# Editing an antibody Fv against a family I36 peptidase inhibitor

The surface covered by this antibody Fv is a patch of strands and loops on a peptidase inhibitor family I36 protein from Actinomycetes. It offers acidic side chains, an arginine, aromatic rings and stretches of small residues with accessible backbone. The structures and binding effects described here, however plausible, are computed and not measured.

Target sequence: MRNRRMALGLVTSAAAAVALSSAGTAQAAPTGAADANGPSGCNNNVCVYTAYTGSGYQVWAEFDHSSVQDGHLDVWGPGLSRRSSPNGYWPAGHDTQRWSGQGDGQVCAEGWSRYGGQWHSVGLPCVTI

Starting Fv: VH: EVQLVESGGGLVQPGGSLRLSCATSGFTFSDYWMSWVRQAPGKGLVWIGEVEPDGDIVNYTPSLKDQFTISRDNAKNTLYLQMNSLRAEDTAVYYCTRIATGPNGGPIGYLDYWGQGTLVTVSS VL: DIQMTQSPSSLSASVGDRVTITCRASQDIRRKLNWYQQKPGKAPKLLIYYADSLQSGVPSRFSGSGSGTDFTFTISSLQPEDIATYYCQQYYRIPYTFGQGTKLEIK

Co-folded model of the target and the binder:
């Protein structure tokens, strides 16, 4: 079960201070505290993980059981255009950085491995948030 | 040499607040996820939460998230734990820990260095 | 939350014995499991990560195995300095829970 937060009006109420000397740098307060685990899933050699936050979700991915000598992992989902991890050596079980998105829908990862001079998809798990 | 040194522990009354600090050295602090773990006297280890290298993502044990706030100051190489509304059950040694972190900034998930801990006693 | 159950809660063994401690997860955690050693009065120390990978500087008499829900930690030949409490920890899903610990004593 997905833990959902009514984050619509949840904005840090430091707004009164923003109108003063720091008003020229209207940067949103960081939000990323995970409140509950989201769904996760695996397909072939790729796993995708999610966690719910107060403002949306986090997503990350890994290669599941076989290290990838030259490759990377992509993720995408609601409020998050496709993001790619760096190319290189990826031991099995090593996670990508975490990315944040917002909204409901499908969150996916795709693992890519280069061998024989060609790129091969080695998995494309998707989960619904 | 990697060093993590907690401070700020002590005696506090129920309902009180306390802020713990963890001074770090011997590594590039801003490259690592960091974590807090506690241990009540004679009891096991309890994971409190973690914070990403740039401080934007913080994850907590859900039952503790309303009471504790983890933050970091990368300019000072210091990790913090703000504890509010303290109760007797929060009496514990609080450990600062470093999470093994890959070169791409992703956490590897194990706590490879621990501080000596600082004791917090919540008693009237 | 994923519960981690260690067995036994305590044990006594002689120097040179093979010691085995188990850790059971309440759900599949893949291989996302660590083992820590805590000597009396000291902070915990990482021994094994990812179920079976030995941390740098840890003696080879320590080993781990398992995947899914059942994991084993082994000391192949117990040494006097191995008196400690041993903890498993899953890092598959938050909160990253620890087992209750296994207290190891030397006879």
């Amino acid at each position: 079960m997905r833990n959902r937060r009514m984050a619509l009006g949840l904005v840090t109420s430091a707004a009164a201070a923003v109108a003063l000397s720091s008003a020229g740098t209207a940067q949103a307060a960081p939000t990323g505290a995970a409140d509950a685990n989201g769904p996760s899933g695996c397909n072939n050699n790729v796993c995708v993980y999610t966690a719910y936050t107060g403002s949306g979700y986090q997503v990350w991915a890994e290669f599941d059981h076989s290290s990838v000598q030259d490759g990377h992992l992509d993720v995408w989902g609601p409020g998050l255009s496709r993001r790619s991890s760096p190319n290189g050596y990826w031991p099995a079980g090593h996670d990508t950085q975490r990315w944040s998105g917002q909204g409901d829908g499908q969150v996916c990862a795709e693992g890519w491995s280069r061998y024989g001079g060609q790129w091969h998809s080695v998995g494309l798990p998707c989960v619904t948030i | 040499e990697v060093q993590l040194v907690e401070s700020g522990g002590g005696l506090v009354q129920p309902g009180g607040s306390l802020r713990l600090s963890c001074a770090t050295s011997g590594f590039t602090f801003s490259d690592y996820w960091m974590s807090w773990v506690r241990q009540a006297p004679g009891k096991g280890l309890v994971w409190i939460g973690e914070v990403e290298p740039d401080g934007d993502i913080v994850n907590y044990t859900p039952s503790l998230k309303d009471q504790f706030t983890i933050s970091r100051d990368n300019a000072k190489n210091t990790l913090y734990l703000q504890m509010n509304s303290l109760r007797a059950e929060d009496t514990a040694v609080y450990y600062c820990t470093r999470i093994a972190t890959g070169p791409n900034g992703g956490p590897i998930g194990y706590l490879d260095y621990w501080g000596q801990g600082t004791l917090v006693t919540v008693s009237s | 939350d994923i519960q981690m159950t260690q067995s036994p809660s305590s044990l006594s063994a002689s120097v040179g014995d093979r010691v085995t401690i188990t850790c059971r997860a309440s759900q599949d955690i893949r291989r996302k499991l660590n083992w820590y050693q805590q000597k009396p009065g000291k902070a915990p120390k990482l021994l094994i990560y990812y179920a079976d990978s030995l941390q740098s500087g840890v003696p080879s008499r320590f080993s781990g195995s398992g995947s899914g829900t059942d994991f084993t930690f082994t000391i192949s030949s117990l040494q006097p300095e191995d008196i400690a409490t041993y903890y498993c920890q899953q890092y598959y899903r938050i909160p990253y829970t620890f087992g209750q610990g296994t207290k190891l004593e030397i006879k």

Binder residues carry H: for the heavy chain or L: for the light chain, and target residues have no prefix. Numbering is sequential along each chain. Each step edits the parent sequence, meaning the best design so far.

## Step 1: L:R93S

In CDR-L3, L:R93 lies against N37 and hydrogen-bonds to N37, S40 and the G38 backbone. With serine in its place, the design ranks far lower. No reliable pose emerges, but serine is probably too short to span this polar network.

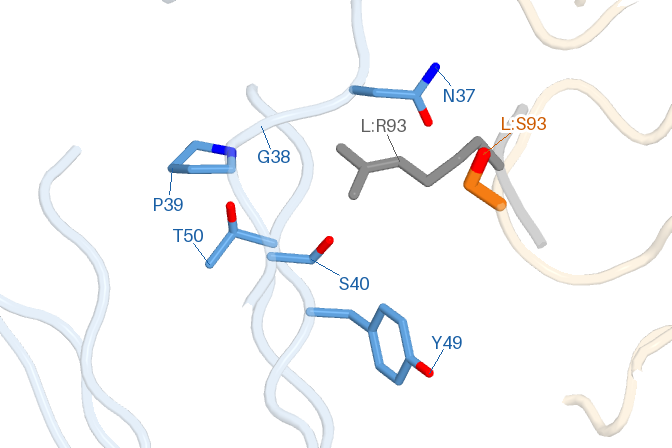
L:R93S overlaid on the parent pose near N37, G38 and S40, with the old side chain gray, the new one orange and target residues blue. Each close-up shows one of several predicted models, with close polar atoms joined by dashes; a bond that most other predictions lack is treated as absent in the text.

## Step 2: H:N104K + L:R30S

H:N104 in CDR-H3 rests on P86 and W90, while L:R30 in CDR-L1 forms a salt bridge with D64. The double variant is predicted to bind far worse, and its placement is uncertain. Losing the charge pair or accommodating a long lysine could each be responsible.

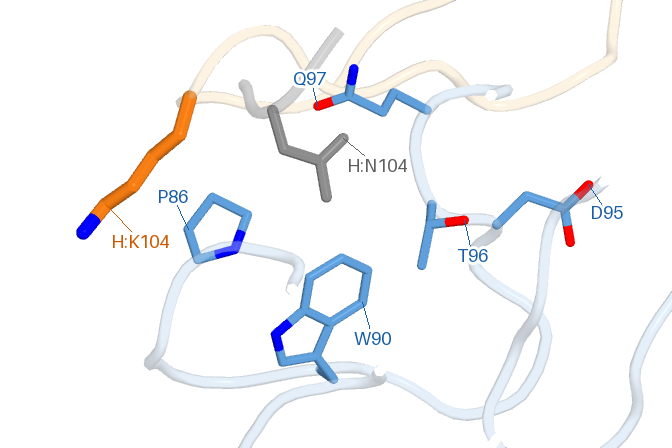
H:N104K overlaid on the parent pose near P86, W90 and T96.

## Step 3: H:G106R

Arginine replaces a CDR-H3 glycine that only grazes D95, T96 and Q97. The result is a poorer predicted binder with no dependable pose. Although D95 offers an opposite charge, the loop may lack room for a large side chain.

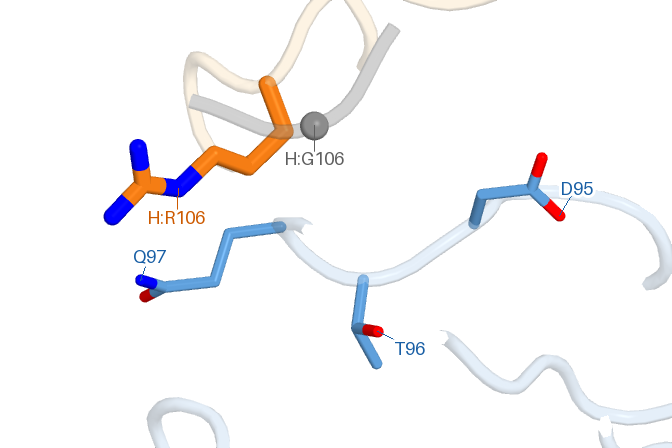
H:G106R overlaid on the parent pose beside D95, T96 and Q97.

## Step 4: L:R93G

This edit removes the side chain that bonds to N37, G38 and S40. The design ranks lower, and its contacts cannot be assigned with confidence. As with serine, the likely cost is the loss of arginine's reach and hydrogen-bond donors.

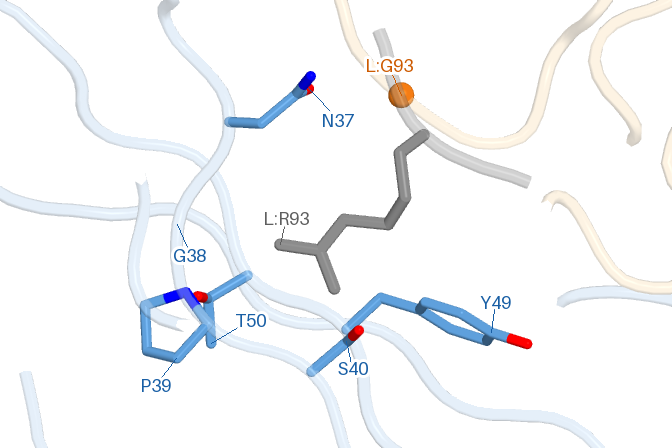
L:R93G with N37, G38, S40 and Y49.

## Step 5: H:G105I

H:G105, in CDR-H3, has no lasting contact with the target. Isoleucine here is predicted to bind worse and leaves the pose unresolved. Contacts do not explain this, though a branched residue might restrict a turn that glycine allows.

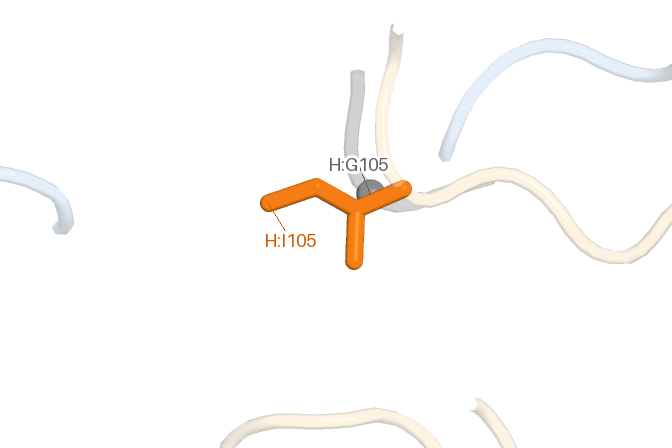
H:G105I, with no target residue near enough to draw.

## Step 6: H:G106L + H:I108V

Within CDR-H3, H:G106 brushes D95, T96 and Q97, and H:I108 packs against H94. Enlarging the first and shortening the second gives a far poorer predicted binder without a trustworthy pose. Crowding at H:G106 would agree with step 3, but the valine may also contribute.

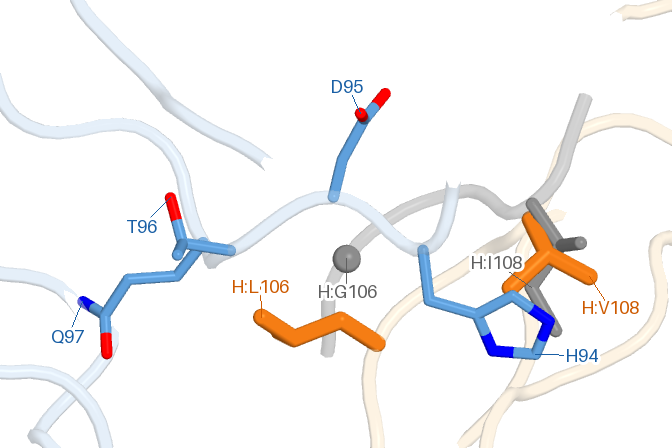
H:G106L + H:I108V beside H94, D95, T96 and Q97.

## Step 7: L:K32H

L:K32 in CDR-L1 forms salt bridges with E62 and D95. The histidine variant ranks far lower and cannot be placed reliably. Histidine is shorter and mostly uncharged at neutral pH, so it probably cannot satisfy these carboxylates.

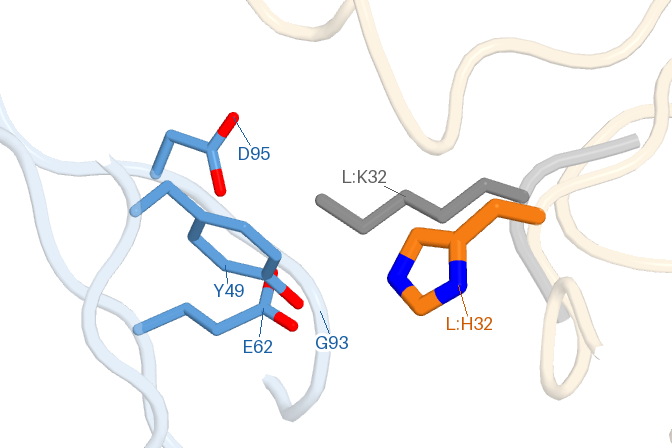
L:K32H overlaid on the parent pose near E62, G93 and D95.

## Step 8: L:Y92G

L:Y92 in CDR-L3 leans on Y49 and hydrogen-bonds to S40. With glycine, the Fv is predicted to bind worse. The pose is uncertain, but removing the ring plausibly costs packing and loosens the loop.

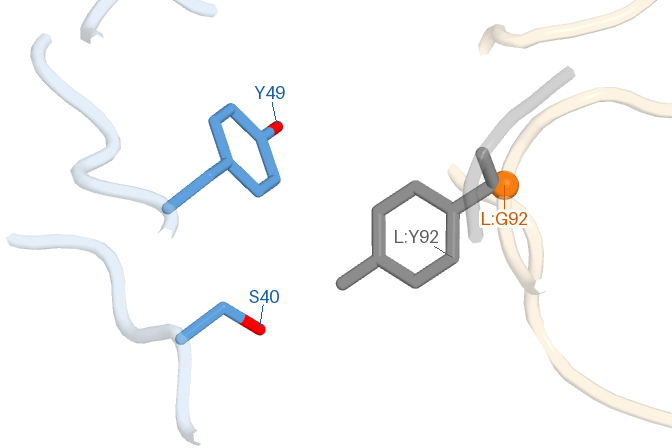
L:Y92G with S40 and Y49.

## Step 9: L:K32T

Threonine now replaces the lysine that pairs with E62 and D95. This is a far poorer predicted binder, again without a settled pose. Together with histidine, it suggests that polarity is not enough and the site favors a long, positively charged side chain.

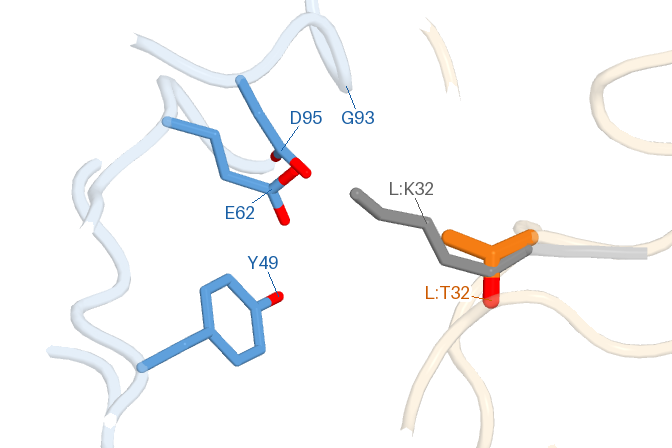
L:K32T overlaid on the parent pose near E62, G93 and D95.

## Step 10: H:V58T

H:V58 in CDR-H2 hydrogen-bonds to A34, backbone to backbone. The threonine variant ranks about the same, so the parent sequence remains the starting Fv. The bond persists, as is reasonable when a main-chain contact meets a swap between similarly shaped side chains.

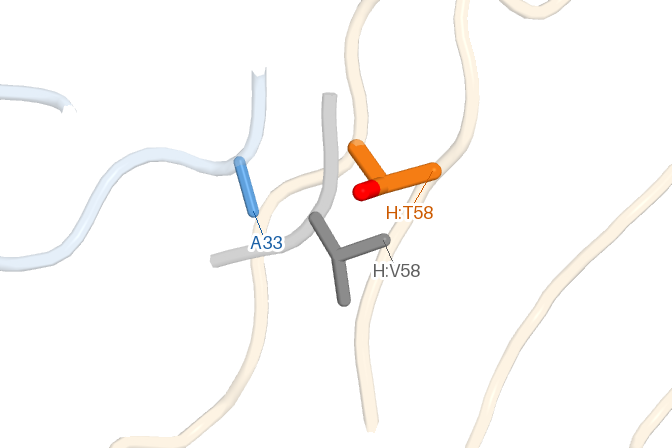
H:V58T beside A33.

## Step 11: L:Y50D

The ring of L:Y50 in CDR-L2 covers A92 and G93. With aspartate, the design is predicted to bind far worse, and no clear pose is found. The edit probably sacrifices packing while bringing negative charge near D64.

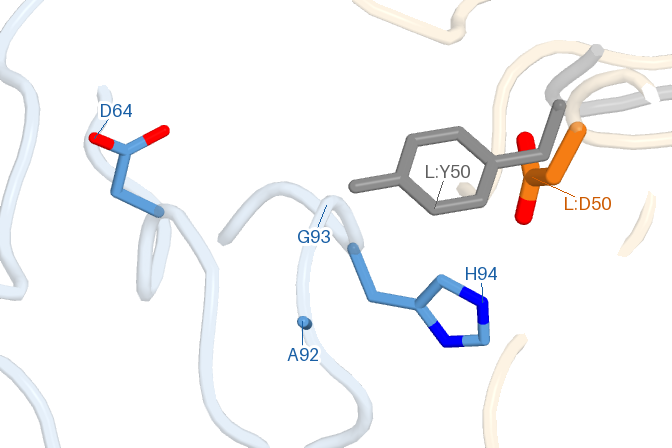
L:Y50D with D64, A92, G93 and H94.

## Step 12: H:E52D

H:E52 in CDR-H2 makes no persistent target contact, and aspartate shortens it while keeping its charge. The design ranks higher and becomes the parent sequence. H:D52 has no steady contact either, and L:Y92 loses its hydrogen bond to S40, so the contacts leave the gain unexplained.

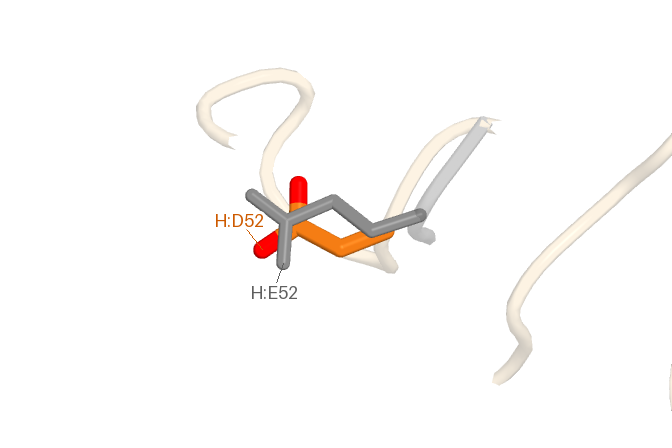
H:E52D, with no target residue near enough to draw.

## Step 13: H:G55T + H:I108L

H:G55 in CDR-H2 has no regular partner on the target, whereas H:I108 sits against H94. The pair of edits gives a better predicted binder, and both are carried forward. H:T55 makes no stable contact, H:L108 still meets H94, and the pose shifts. Leucine may fit better or threonine may reshape its loop, but their effects cannot be separated.

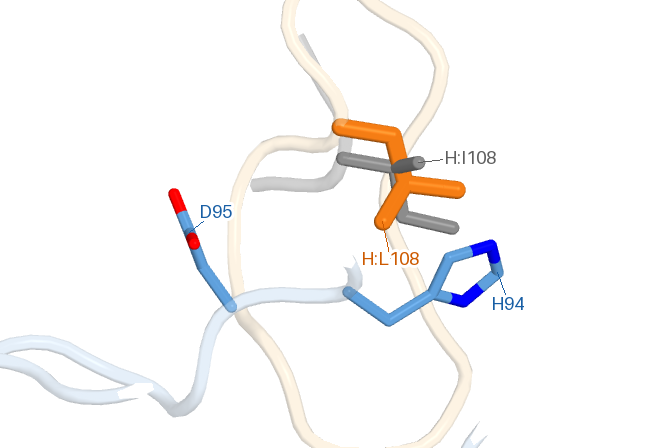
H:I108L beside H94 and D95.

## Step 14: L:P95R

L:P95 in CDR-L3 does not consistently touch the target. The arginine variant is predicted to bind better and becomes the parent sequence. L:R95 hydrogen-bonds to the D35 backbone, while L:R93 gains packing against Y49 and L:I94 against A36 and N37. The new donor probably helps, and removing proline's constraint may let its neighbors settle closer.

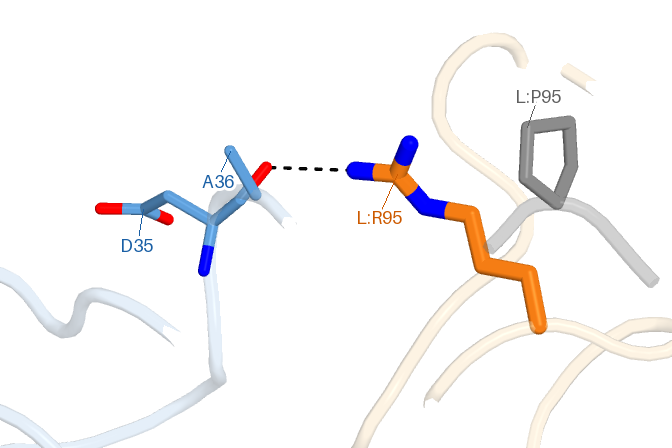
L:P95R with D35 and A36.

## Step 15: L:R30E + L:Y50S

These edits reverse the charge paired with D64 and remove the ring lying over A92 and G93. The design ranks far lower, and neither is kept.

L:E30 hydrogen-bonds to Y49 but sits close to the like charges of E62 and D64, and L:S50 has no steady contact. Elsewhere, H:N104 loses packing against T96, and L:K32 loses a hydrogen bond to the G93 backbone. Repulsion and lost packing are both plausible causes, in unknown proportions.

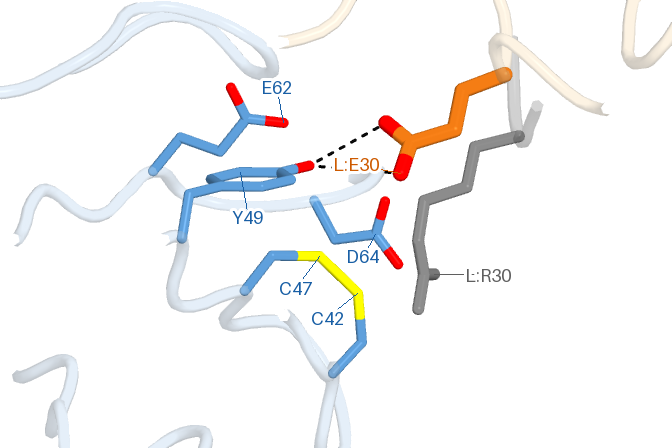
L:R30E with Y49, E62 and D64.

## Step 16: H:P107N

H:P107 in CDR-H3 skims D95, T96 and R98. With asparagine the design ranks higher, and the edit joins the parent sequence. H:N107 touches the same residues just as lightly, while the salt bridge from H:E50 to R98 and the packing of H:N104 against T96 disappear. These contacts do not account for the gain, which might come from a more accommodating loop backbone.

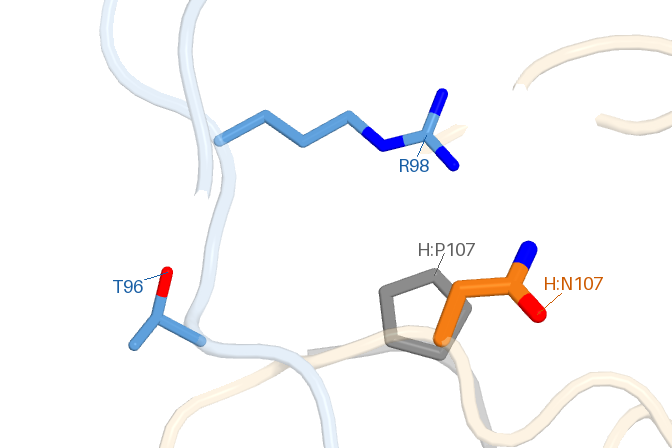
H:P107N beside T96 and R98.

## Step 17: L:I94S

L:I94 in CDR-L3 nestles among A36, N37, A51 and W60, and its backbone hydrogen-bonds to N37. Serine makes a poorer predicted binder and is not retained. L:S94 hydrogen-bonds to R98 instead, and L:R93 gains a bond to the T50 backbone. These polar contacts apparently do not repay the lost hydrophobic packing and backbone bond.

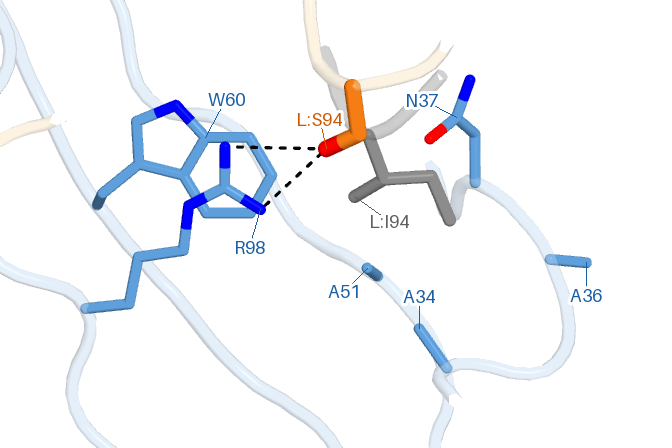
L:I94S with A36, N37, A51, W60 and R98.

## The resulting Fv

The best design overall comes from step 16 and carries H:E52D + H:G55T + H:P107N + H:I108L + L:P95R. It ranks far higher than the starting Fv, and its interface is predicted with confidence.

Final Fv: VH: EVQLVESGGGLVQPGGSLRLSCATSGFTFSDYWMSWVRQAPGKGLVWIGEVDPDTDIVNYTPSLKDQFTISRDNAKNTLYLQMNSLRAEDTAVYYCTRIATGPNGGNLGYLDYWGQGTLVTVSS VL: DIQMTQSPSSLSASVGDRVTITCRASQDIRRKLNWYQQKPGKAPKLLIYYADSLQSGVPSRFSGSGSGTDFTFTISSLQPEDIATYYCQQYYRIRYTFGQGTKLEIK

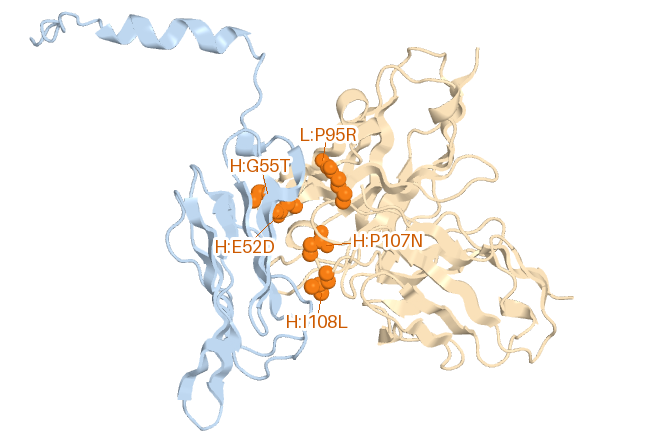
The whole final complex, with the target pale blue, the binder pale orange and side chains that differ from the start as orange spheres.

## What this target wants from a binder

The predictions favor long, positive light-chain side chains facing the acidic patch: L:K32 at E62 and D95, and L:R30 at D64, although the latter is edited only in combination. They also favor arginine as a hydrogen-bond donor, with L:R93 reaching N37, G38 and S40, and L:R95 reaching the D35 backbone.

Around these polar contacts, the favored packing groups are aromatic or aliphatic: L:Y50 over A92 and G93, L:Y92 on Y49, L:I94 among A36, A51 and W60, and H:L108 on H94. H:N104 rests on P86, and H:V58 bonds to G32 and A34 through its backbone, at a position that tolerates threonine. The modelled interface also includes H:W33 on R98, H:I57 and H:Y60 on A33, and H:K65 paired with D35, none of them tested by an edit.

The predictions disfavor shortening the light chain's basic contacts, stripping its packing groups, adding acidic residues near E62 and D64, and placing bulk at H:G105 or H:G106. Each step that ranks higher edits a position with little or no target contact, so such positions look the most promising to vary.